Student: What are the two chains we start from?

Tutor: The target is a rubredoxin-like domain-containing protein from Pseudoflavonifractor, and the binder is a 72-residue minibinder.
Target sequence: MNRKAFNRINYGLFLVGSVLEGKYQGCVVNSLHQITSSNPAKFSLSLNKSNETYKAVEAAGSFAATVLERGTPKELVDLFGYKSGRVVDKYEGFQVETDGAGNPYVKDHALARISCKIVDKLDLGSYVLFVCEATEAEVLGEGPAMTLDDYRGEGGATPAAATVVRIVEEVAWRCTICGYIAERETLPDDYRCPICRAPKDKFEKM
Starting binder: FIEEIYERLKKGDIDAAYEFMEKLRELKQQGKEEAMSDLIREFLELLQKENPKIFEEFQEFFNLQAPFYLFN

Backbone model:
Amino acid sequence: MNRKAFNRINYGLFLVGSVLEGKYQGCVVNSLHQITSSNPAKFSLSLNKSNETYKAVEAAGSFAATVLERGTPKELVDLFGYKSGRVVDKYEGFQVETDGAGNPYVKDHALARISCKIVDKLDLGSYVLFVCEATEAEVLGEGPAMTLDDYRGEGGATPAAATVVRIVEEVAWRCTICGYIAERETLPDDYRCPICRAPKDKFEKM
Amino acid sequence: FIEEIYERLKKGDIDAAYEFMEKLRELKQQGKEEAMSDLIREFLELLQKENPKIFEEFQEFFNLQAPFYLFN
Repeated sequence: MNRKAFNRINYGLFLVGSVLEGKYQGCVVNSLHQITSSNPAKFSLSLNKSNETYKAVEAAGSFAATVLERGTPKELVDLFGYKSGRVVDKYEGFQVETDGAGNPYVKDHALARISCKIVDKLDLGSYVLFVCEATEAEVLGEGPAMTLDDYRGEGGATPAAATVVRIVEEVAWRCTICGYIAERETLPDDYRCPICRAPKDKFEKM
Repeated sequence: FIEEIYERLKKGDIDAAYEFMEKLRELKQQGKEEAMSDLIREFLELLQKENPKIFEEFQEFFNLQAPFYLFN
């Protein structure tokens, strides 16, 4: 089996939020998919059982999802993707609203919000596959959605950065250790790679 | 641990790379994000020093796979 074949698949990126014991829990996912087109529309969501957001979705029986725009800052994705809600309050500093079931969603960089209730699940061992029905849906913005390829840097720039490249040269820095691309004009002297915590002197201007 | 993973990668044992990613997922889920980041840097620095070919291959693998293990 050549597992490199799995790397040919591209995915949309979403934030998923729910509530566990009165606290908002959320993460970035690449596993939200629409699976039927009939009314009500059905979606699938796969979450790791040890994720705090899994525990929230399981307990609440519902969640709010947002479609991230292509221009979403990598720092937002990194926060929701690499940090545990057990350790930090991810929602601090964003425009957060709640849906009809009380689930949180971030309005910043969102093209749409889709709220779902759980109607079935399949235990896959370390993951659970949720089958969901859309209960609320709202368009929040315009433009292309963010994909996993965009996050990795294959699409590289945000829409705003792509516009800047046409008018002004794009400024980015690559971590020579792990390959993370920091999309910033300058790096502070005390900067650390968000992924591997390499110091500033390990970065190369692109 | 990172030395064992490296010795297996030298033998062409690709499953070692996936086991490394599982260790990162475990650390993240325990809230040990600094330990996770340190493990990533230490392993990649080991590879960069000892075997530039494996370093390049693993760095590419890591960037492709990290979202699958650390998102969701």

Student: Where does the binder sit?

Tutor: In the model, it covers three neighbouring areas of the target. Binder helices 3 and 4 lie against the cysteine-bearing loops around T176, I177, C178 and I195 to R197. The end of helix 4 and the tail after it reach a greasy pocket lined by L13, V28, V77, Y82 and Y151, which takes binder F71. Helix 2 runs past R3, N48 and Y127. Every structure and binding verdict we discuss is computed; none comes from an experiment.

Student: Trial 1 is F55Q, on helix 4. What does F55 do in the parent?

Tutor: It only grazes the target's T176 and I177. The substitution is predicted to be deleterious, so the parent stays. The model gives Q55 no dependable position. A likely reason is that a polar amide suits the side chain of I177 less well than an aromatic ring does.

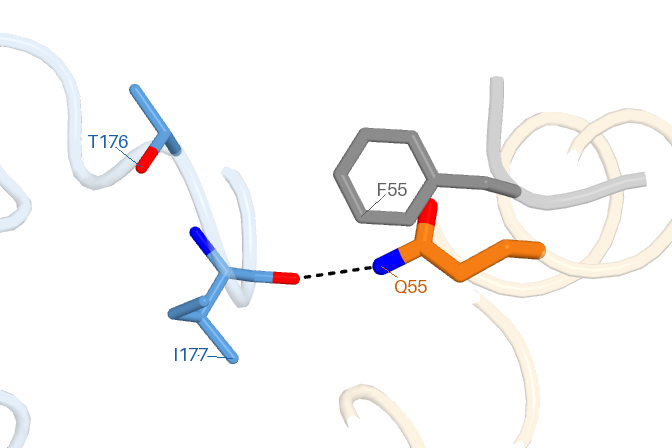
Trial 1, F55Q, near target residues T176 and I177, with the old side chain in gray, the new one in orange and the target in blue. Here and below, any dashes link polar atoms that lie close in one sampled model; the discussion ignores those that don't recur across predictions.

Student: Trial 2 is Q59L, also on helix 4. What is at stake there?

Tutor: The Q59 side chain hydrogen-bonds to the backbone of T176 and I177 and rests against C178 and G179. With leucine, predicted affinity is lower, and the parent is kept. L59 isn't placed reliably, but leucine cannot hydrogen-bond through its side chain, so those backbone groups probably lose their partner.

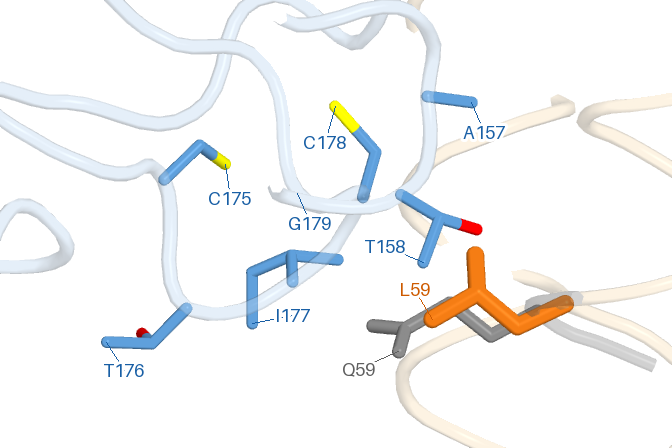
Trial 2, Q59L, with target residues A157, T158, C175, T176, I177, C178 and G179.

Student: Trial 3 is L64K. Does L64 touch much?

Tutor: Its side chain lies against the target's N7 and R152, and its backbone hydrogen-bonds to R152. Lysine here is predicted to be deleterious, and the parent is unchanged. The new side chain has no trustworthy placement. Still, putting a positive charge beside R152 invites repulsion, which is the likeliest cause.

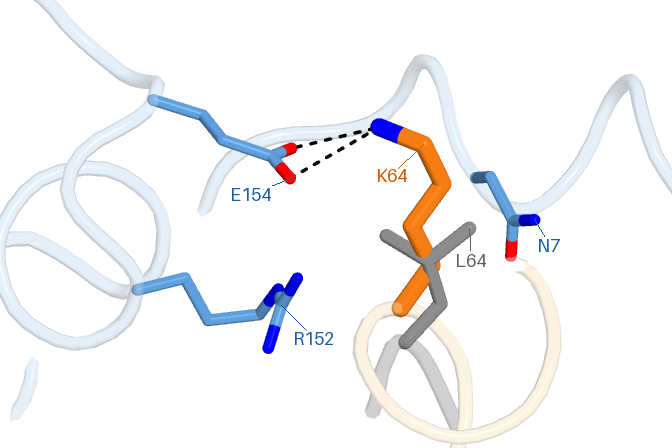
Trial 3, L64K, with target residues N7, R152 and E154.

Student: Trial 4 combines D38S + F68Y + L70I + N72Y. What do those four do beforehand?

Tutor: D38, on helix 3, forms a salt bridge with R197. On helix 4, F68 packs against Y11 and L148, and L70 against Y82. N72, at the binder's end, pairs backbone to backbone with V28 and N48, while its side chain hydrogen-bonds to N30 and S31.

Student: And together?

Tutor: Predicted affinity is lower, so the parent stands. None of the new side chains is confidently positioned. Losing the charge pair with R197 may contribute, but the four can't be separated.

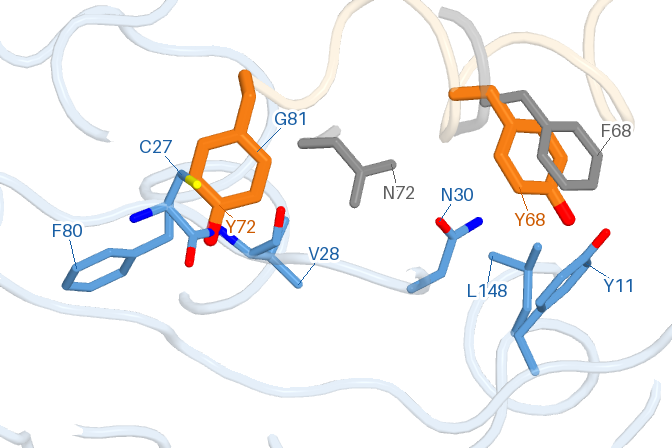
Trial 4, N72Y and F68Y laid onto the earlier design's pose, with target residues Y11, C27, V28, N30, F80, G81 and L148.

Student: Trial 5 is L44F, on helix 3. Which neighbours does L44 have?

Tutor: The target's I177 and C178. This one is predicted to be neutral, and the parent isn't replaced. F44 keeps both neighbours. Around it, F55 now packs on I177 and Q59 bonds to R174, while Q29 loses its bond to the N51 backbone and E45 its contact with I177. One greasy side chain probably does the job of another here.

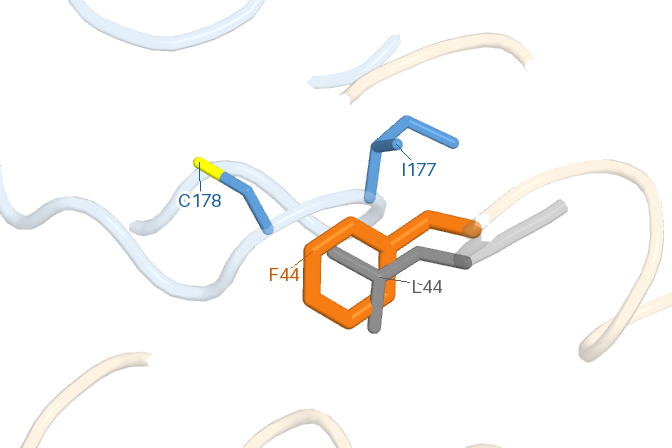
Trial 5, L44F, with target residues I177 and C178.

Student: Trial 6 joins D15R + Y18L + F62L. Where are they?

Tutor: D15 and Y18 are on helix 2, near the target's R3: D15 is at the edge of contact, while Y18 packs on it. F62, on helix 4, packs on C178 and I195.

Student: How does the set fare?

Tutor: It is predicted to be strongly deleterious, and the parent holds. No new side chain gets a reliable position. Swapping an acid for arginine near R3 sets like charges close together, a plausible part of the cause, though nothing isolates it from the two lost aromatics.

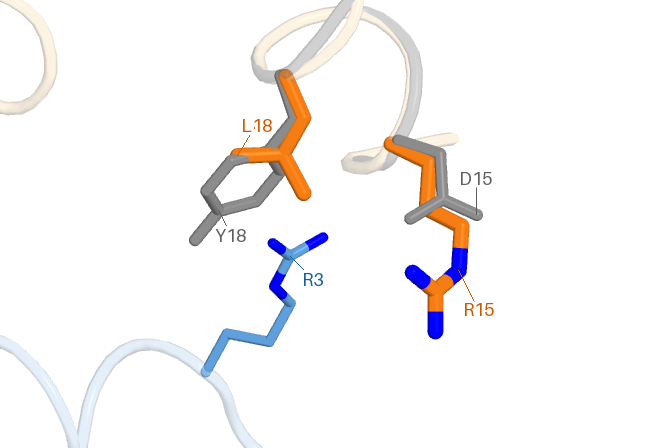
Trial 6, Y18L and D15R laid onto the earlier design's pose, with target residue R3.

Student: Trial 7 is K11R + R25Q + L70Y. What do the old residues touch?

Tutor: K11, on helix 1, has no steady contact. R25, on helix 2, packs on N48 and Y127 and hydrogen-bonds to Y127. L70, near the end of helix 4, packs on Y82.

Student: And the verdict?

Tutor: The trio is predicted to be beneficial and becomes the new parent. R11 still touches nothing steadily, and Q25 makes only light contact with N48, S126 and Y127. K28 also loses its contacts with G81 and Y82, and Q29 its bond to the N51 backbone. Y70, however, reaches I195 as well as Y82. That wider aromatic contact may outweigh the losses, but the trial can't prove it.

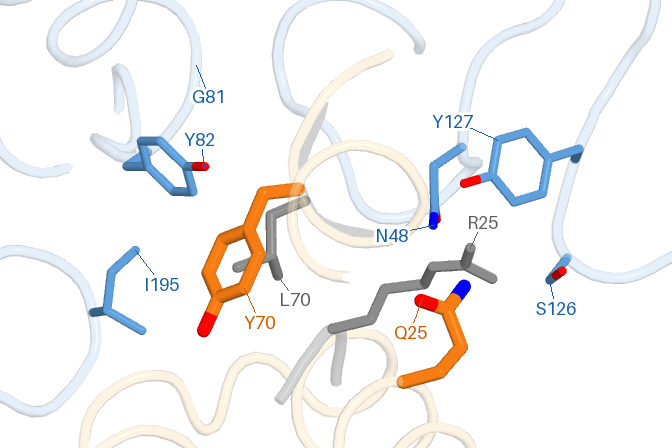
Trial 7, R25Q and L70Y, with target residues N48, G81, Y82, S126, Y127 and I195.

Student: On that parent, trial 8 tests Q29N + E34D + S37H + F71M. What is being replaced?

Tutor: Q29, on helix 2, hydrogen-bonds to N48. On helix 3, E34 pairs its charge with R197, and S37 bonds to the backbone of I195 and packs on C196 and R197. F71 fills the pocket formed by L13, V28, V77, G81, Y82 and Y151.

Student: So what happens?

Tutor: Predicted affinity is far lower, and the parent remains. The model can't settle any of the four new side chains. Methionine lacks the ring that F71 offers the pocket's tyrosines, which may matter, but blame can't be assigned within the group.

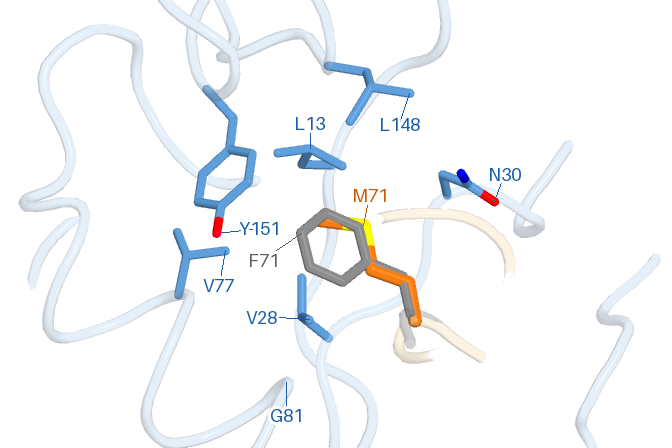
Trial 8, F71M, with target residues L13, V28, N30, V77, G81, L148 and Y151.

Student: Trial 9 is Q25R + Y70L + F71M. Doesn't that restore two of the starting residues?

Tutor: Yes, R25 and L70 return, while F71M is tried in new company. In the parent, Q25 lightly meets N48, S126 and Y127, Y70 packs on Y82 and I195, and F71 sits in its pocket. The combination is predicted to be severely deleterious, so the parent is retained. Again the new side chains lack a firm placement. F71M is common to trials 8 and 9, which casts suspicion on it without convicting it.

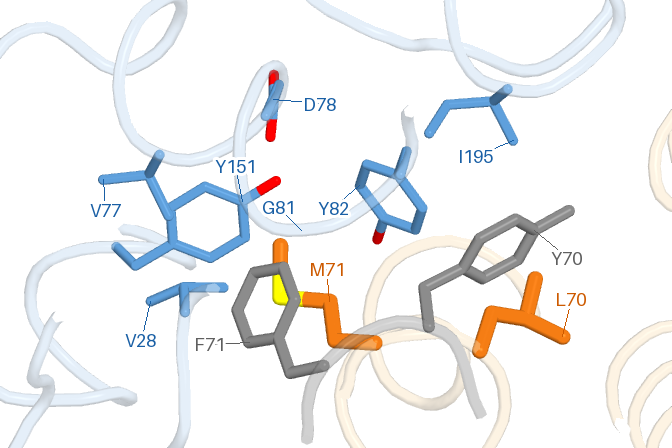
Trial 9, F71M and Y70L, with target residues V28, V77, D78, G81, Y82, Y151 and I195.

Student: Trial 10 is A66K, on helix 4. Is A66 doing anything?

Tutor: Very little: it just brushes Y82. Lysine is predicted to be beneficial, and this design becomes the parent. K66 packs on both Y82 and I195, although E34 loses its salt bridge with R197. The long carbon chain of lysine probably covers greasy surface that alanine is too short to reach.

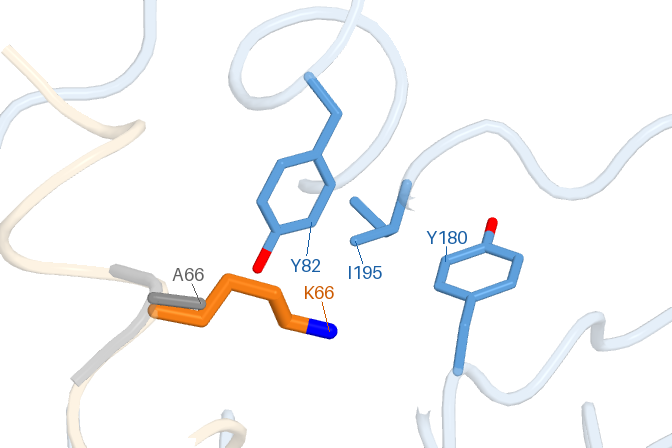
Trial 10, A66K, with target residues Y82, Y180 and I195.

Student: Trial 11 is E22D, on helix 2. What does E22 contact?

Tutor: It forms a salt bridge with the target's R3. With aspartate, predicted affinity is higher, and the parent is updated. D22 keeps the same salt bridge. Elsewhere, N63 gains packing on G179, and R41 no longer sits near the like-charged R197 but also leaves A198. These small shifts don't clearly explain the gain.

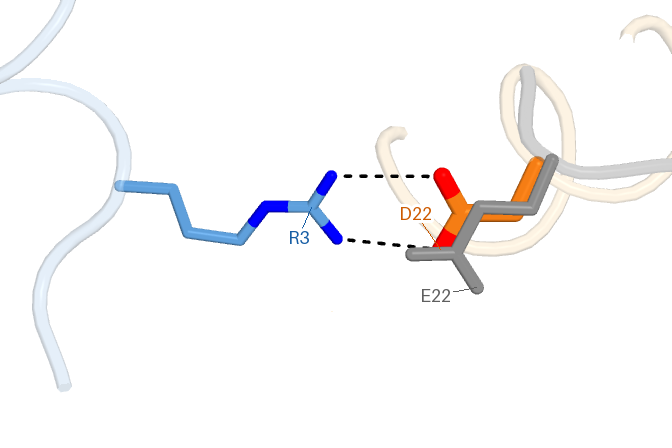
Trial 11, E22D, with target residue R3.

Student: Trial 12 puts Q59N + K66L + P67Q + F68L on helix 4. What do the parent's residues contribute?

Tutor: Q59 bonds to the I177 backbone and packs on C178 and G179. K66 packs on Y82 and I195, P67 on L148, and F68 on Y11, L148 and R152.

Student: Does the new set hold up?

Tutor: No, it is predicted to be deleterious, and the parent stays. L66 keeps both its contacts, and Q67 gains bonds to Y82 and R152. But N59 only skims its old neighbours, L68 keeps Y11 alone, and Y70 lets go of I195. Smaller side chains at 59 and 68 probably reach less of the target, though the four effects remain entangled.

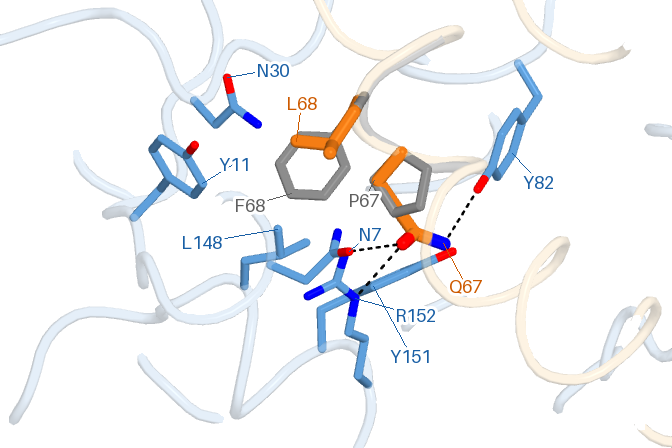
Trial 12, F68L and P67Q, with target residues N7, Y11, N30, Y82, L148, Y151 and R152.

Student: Trial 13 is P52E, at the start of helix 4. What does P52 touch?

Tutor: Nothing on the target steadily, and neither does E52. The substitution is predicted to be neutral, leaving the parent in place. A residue away from the interface has little direct say in binding.

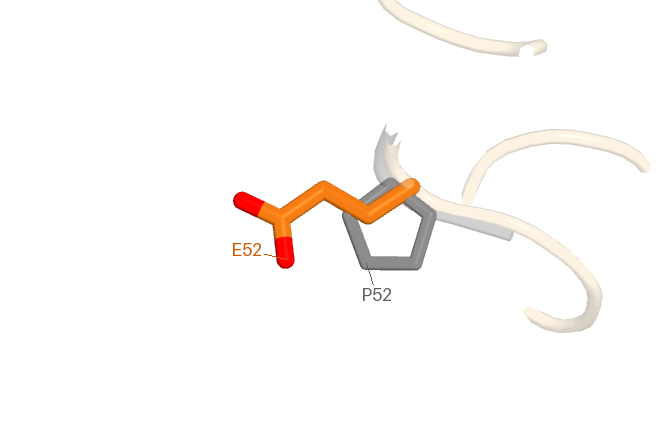
Trial 13, P52E, with no target residue close enough to be drawn.

Student: Trial 14 is E34D + L44M + F55Q. So F55Q returns?

Tutor: Yes, with two partners on helix 3. E34 has its salt bridge with R197, L44 packs on I177 and C178, and F55 now packs on I177. Together they leave predicted affinity about level, and the parent is not replaced. D34 and M44 keep their predecessors' contacts, while Q55 bonds to the backbone of I177. That bond may offset the lost ring contact, but partners and parent both differ from trial 1.

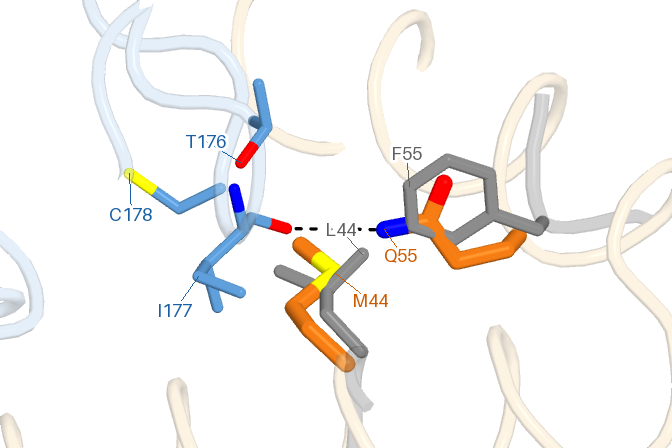
Trial 14, L44M and F55Q, with target residues T176, I177 and C178.

Student: Trial 15 is Q29N + E34D + L44M + E45L. What do Q29 and E45 do in the parent?

Tutor: Q29 bonds to N48 and packs on S126; E45 packs on I177. E34 and L44 are as before. The set is predicted to be beneficial and becomes the parent. N29 bonds to both N48 and S126, M44 and L45 keep their contacts, and K28's backbone bonds to S50. D34 only skims R197, and L64 no longer packs on N7. Leucine is a more natural partner for I177 than a charged glutamate, a plausible but unisolated help.

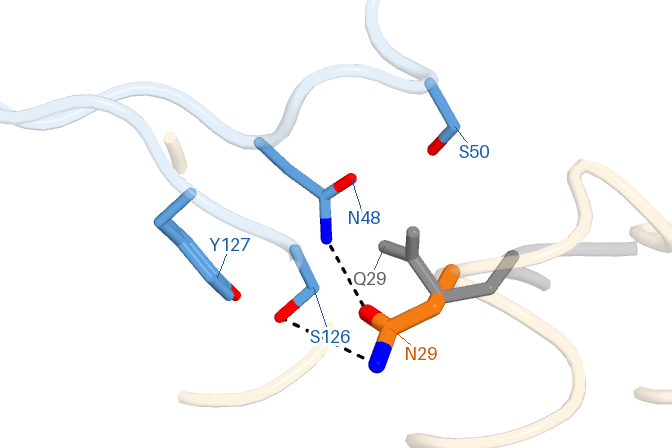
Trial 15, Q29N, with target residues N48, S50, S126 and Y127.

Student: Which design stands at the end?

Tutor: The one from trial 15, the overall best, with predicted affinity far higher than the start's. It carries K11R, E22D, R25Q, Q29N, E34D, L44M, E45L, A66K and L70Y.
Final binder: FIEEIYERLKRGDIDAAYEFMDKLQELKNQGKEDAMSDLIREFMLLLQKENPKIFEEFQEFFNLQKPFYYFN

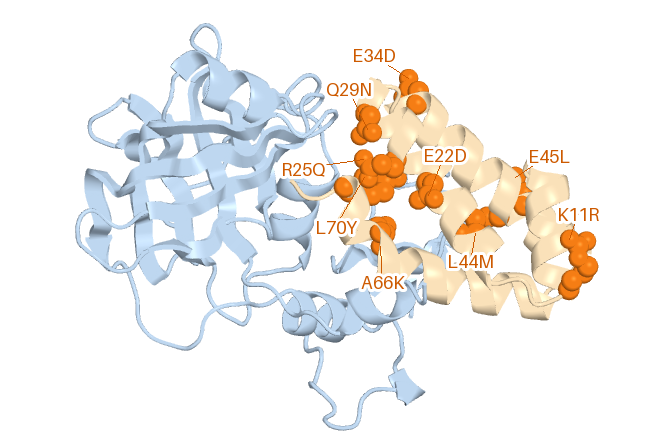
The whole final complex, with the target in pale blue, the binder in pale orange and the side chains that differ from the start as orange spheres.

Student: What does this target want from a binder?

Tutor: The predictions favor a few habits. Keep glutamine at 59, where its side chain can bond to the backbone around I177; leucine loses out alone, and asparagine does so in a group. Keep position 64 greasy, and avoid a positive charge beside R152. Give I177 and C178 a hydrophobic partner at 44, where leucine, phenylalanine and methionine all seem workable. Phenylalanine at 55 is the safer choice, since glutamine hurts alone but is tolerated in one combination.

Student: And the far end of helix 4?

Tutor: Lysine at 66 is favored over alanine, reaching Y82 and I195. Tyrosine at 70 touches the same pair, and aromatic rings at 68 and 71 fit their greasy surroundings, but the evidence for those three comes only from grouped substitutions. On helix 2, place an acid at 22 to face R3, with aspartate preferred to glutamate. Position 52 looks free to vary. Above all, avoid trading away buried rings or backbone-bonding side chains without a replacement contact.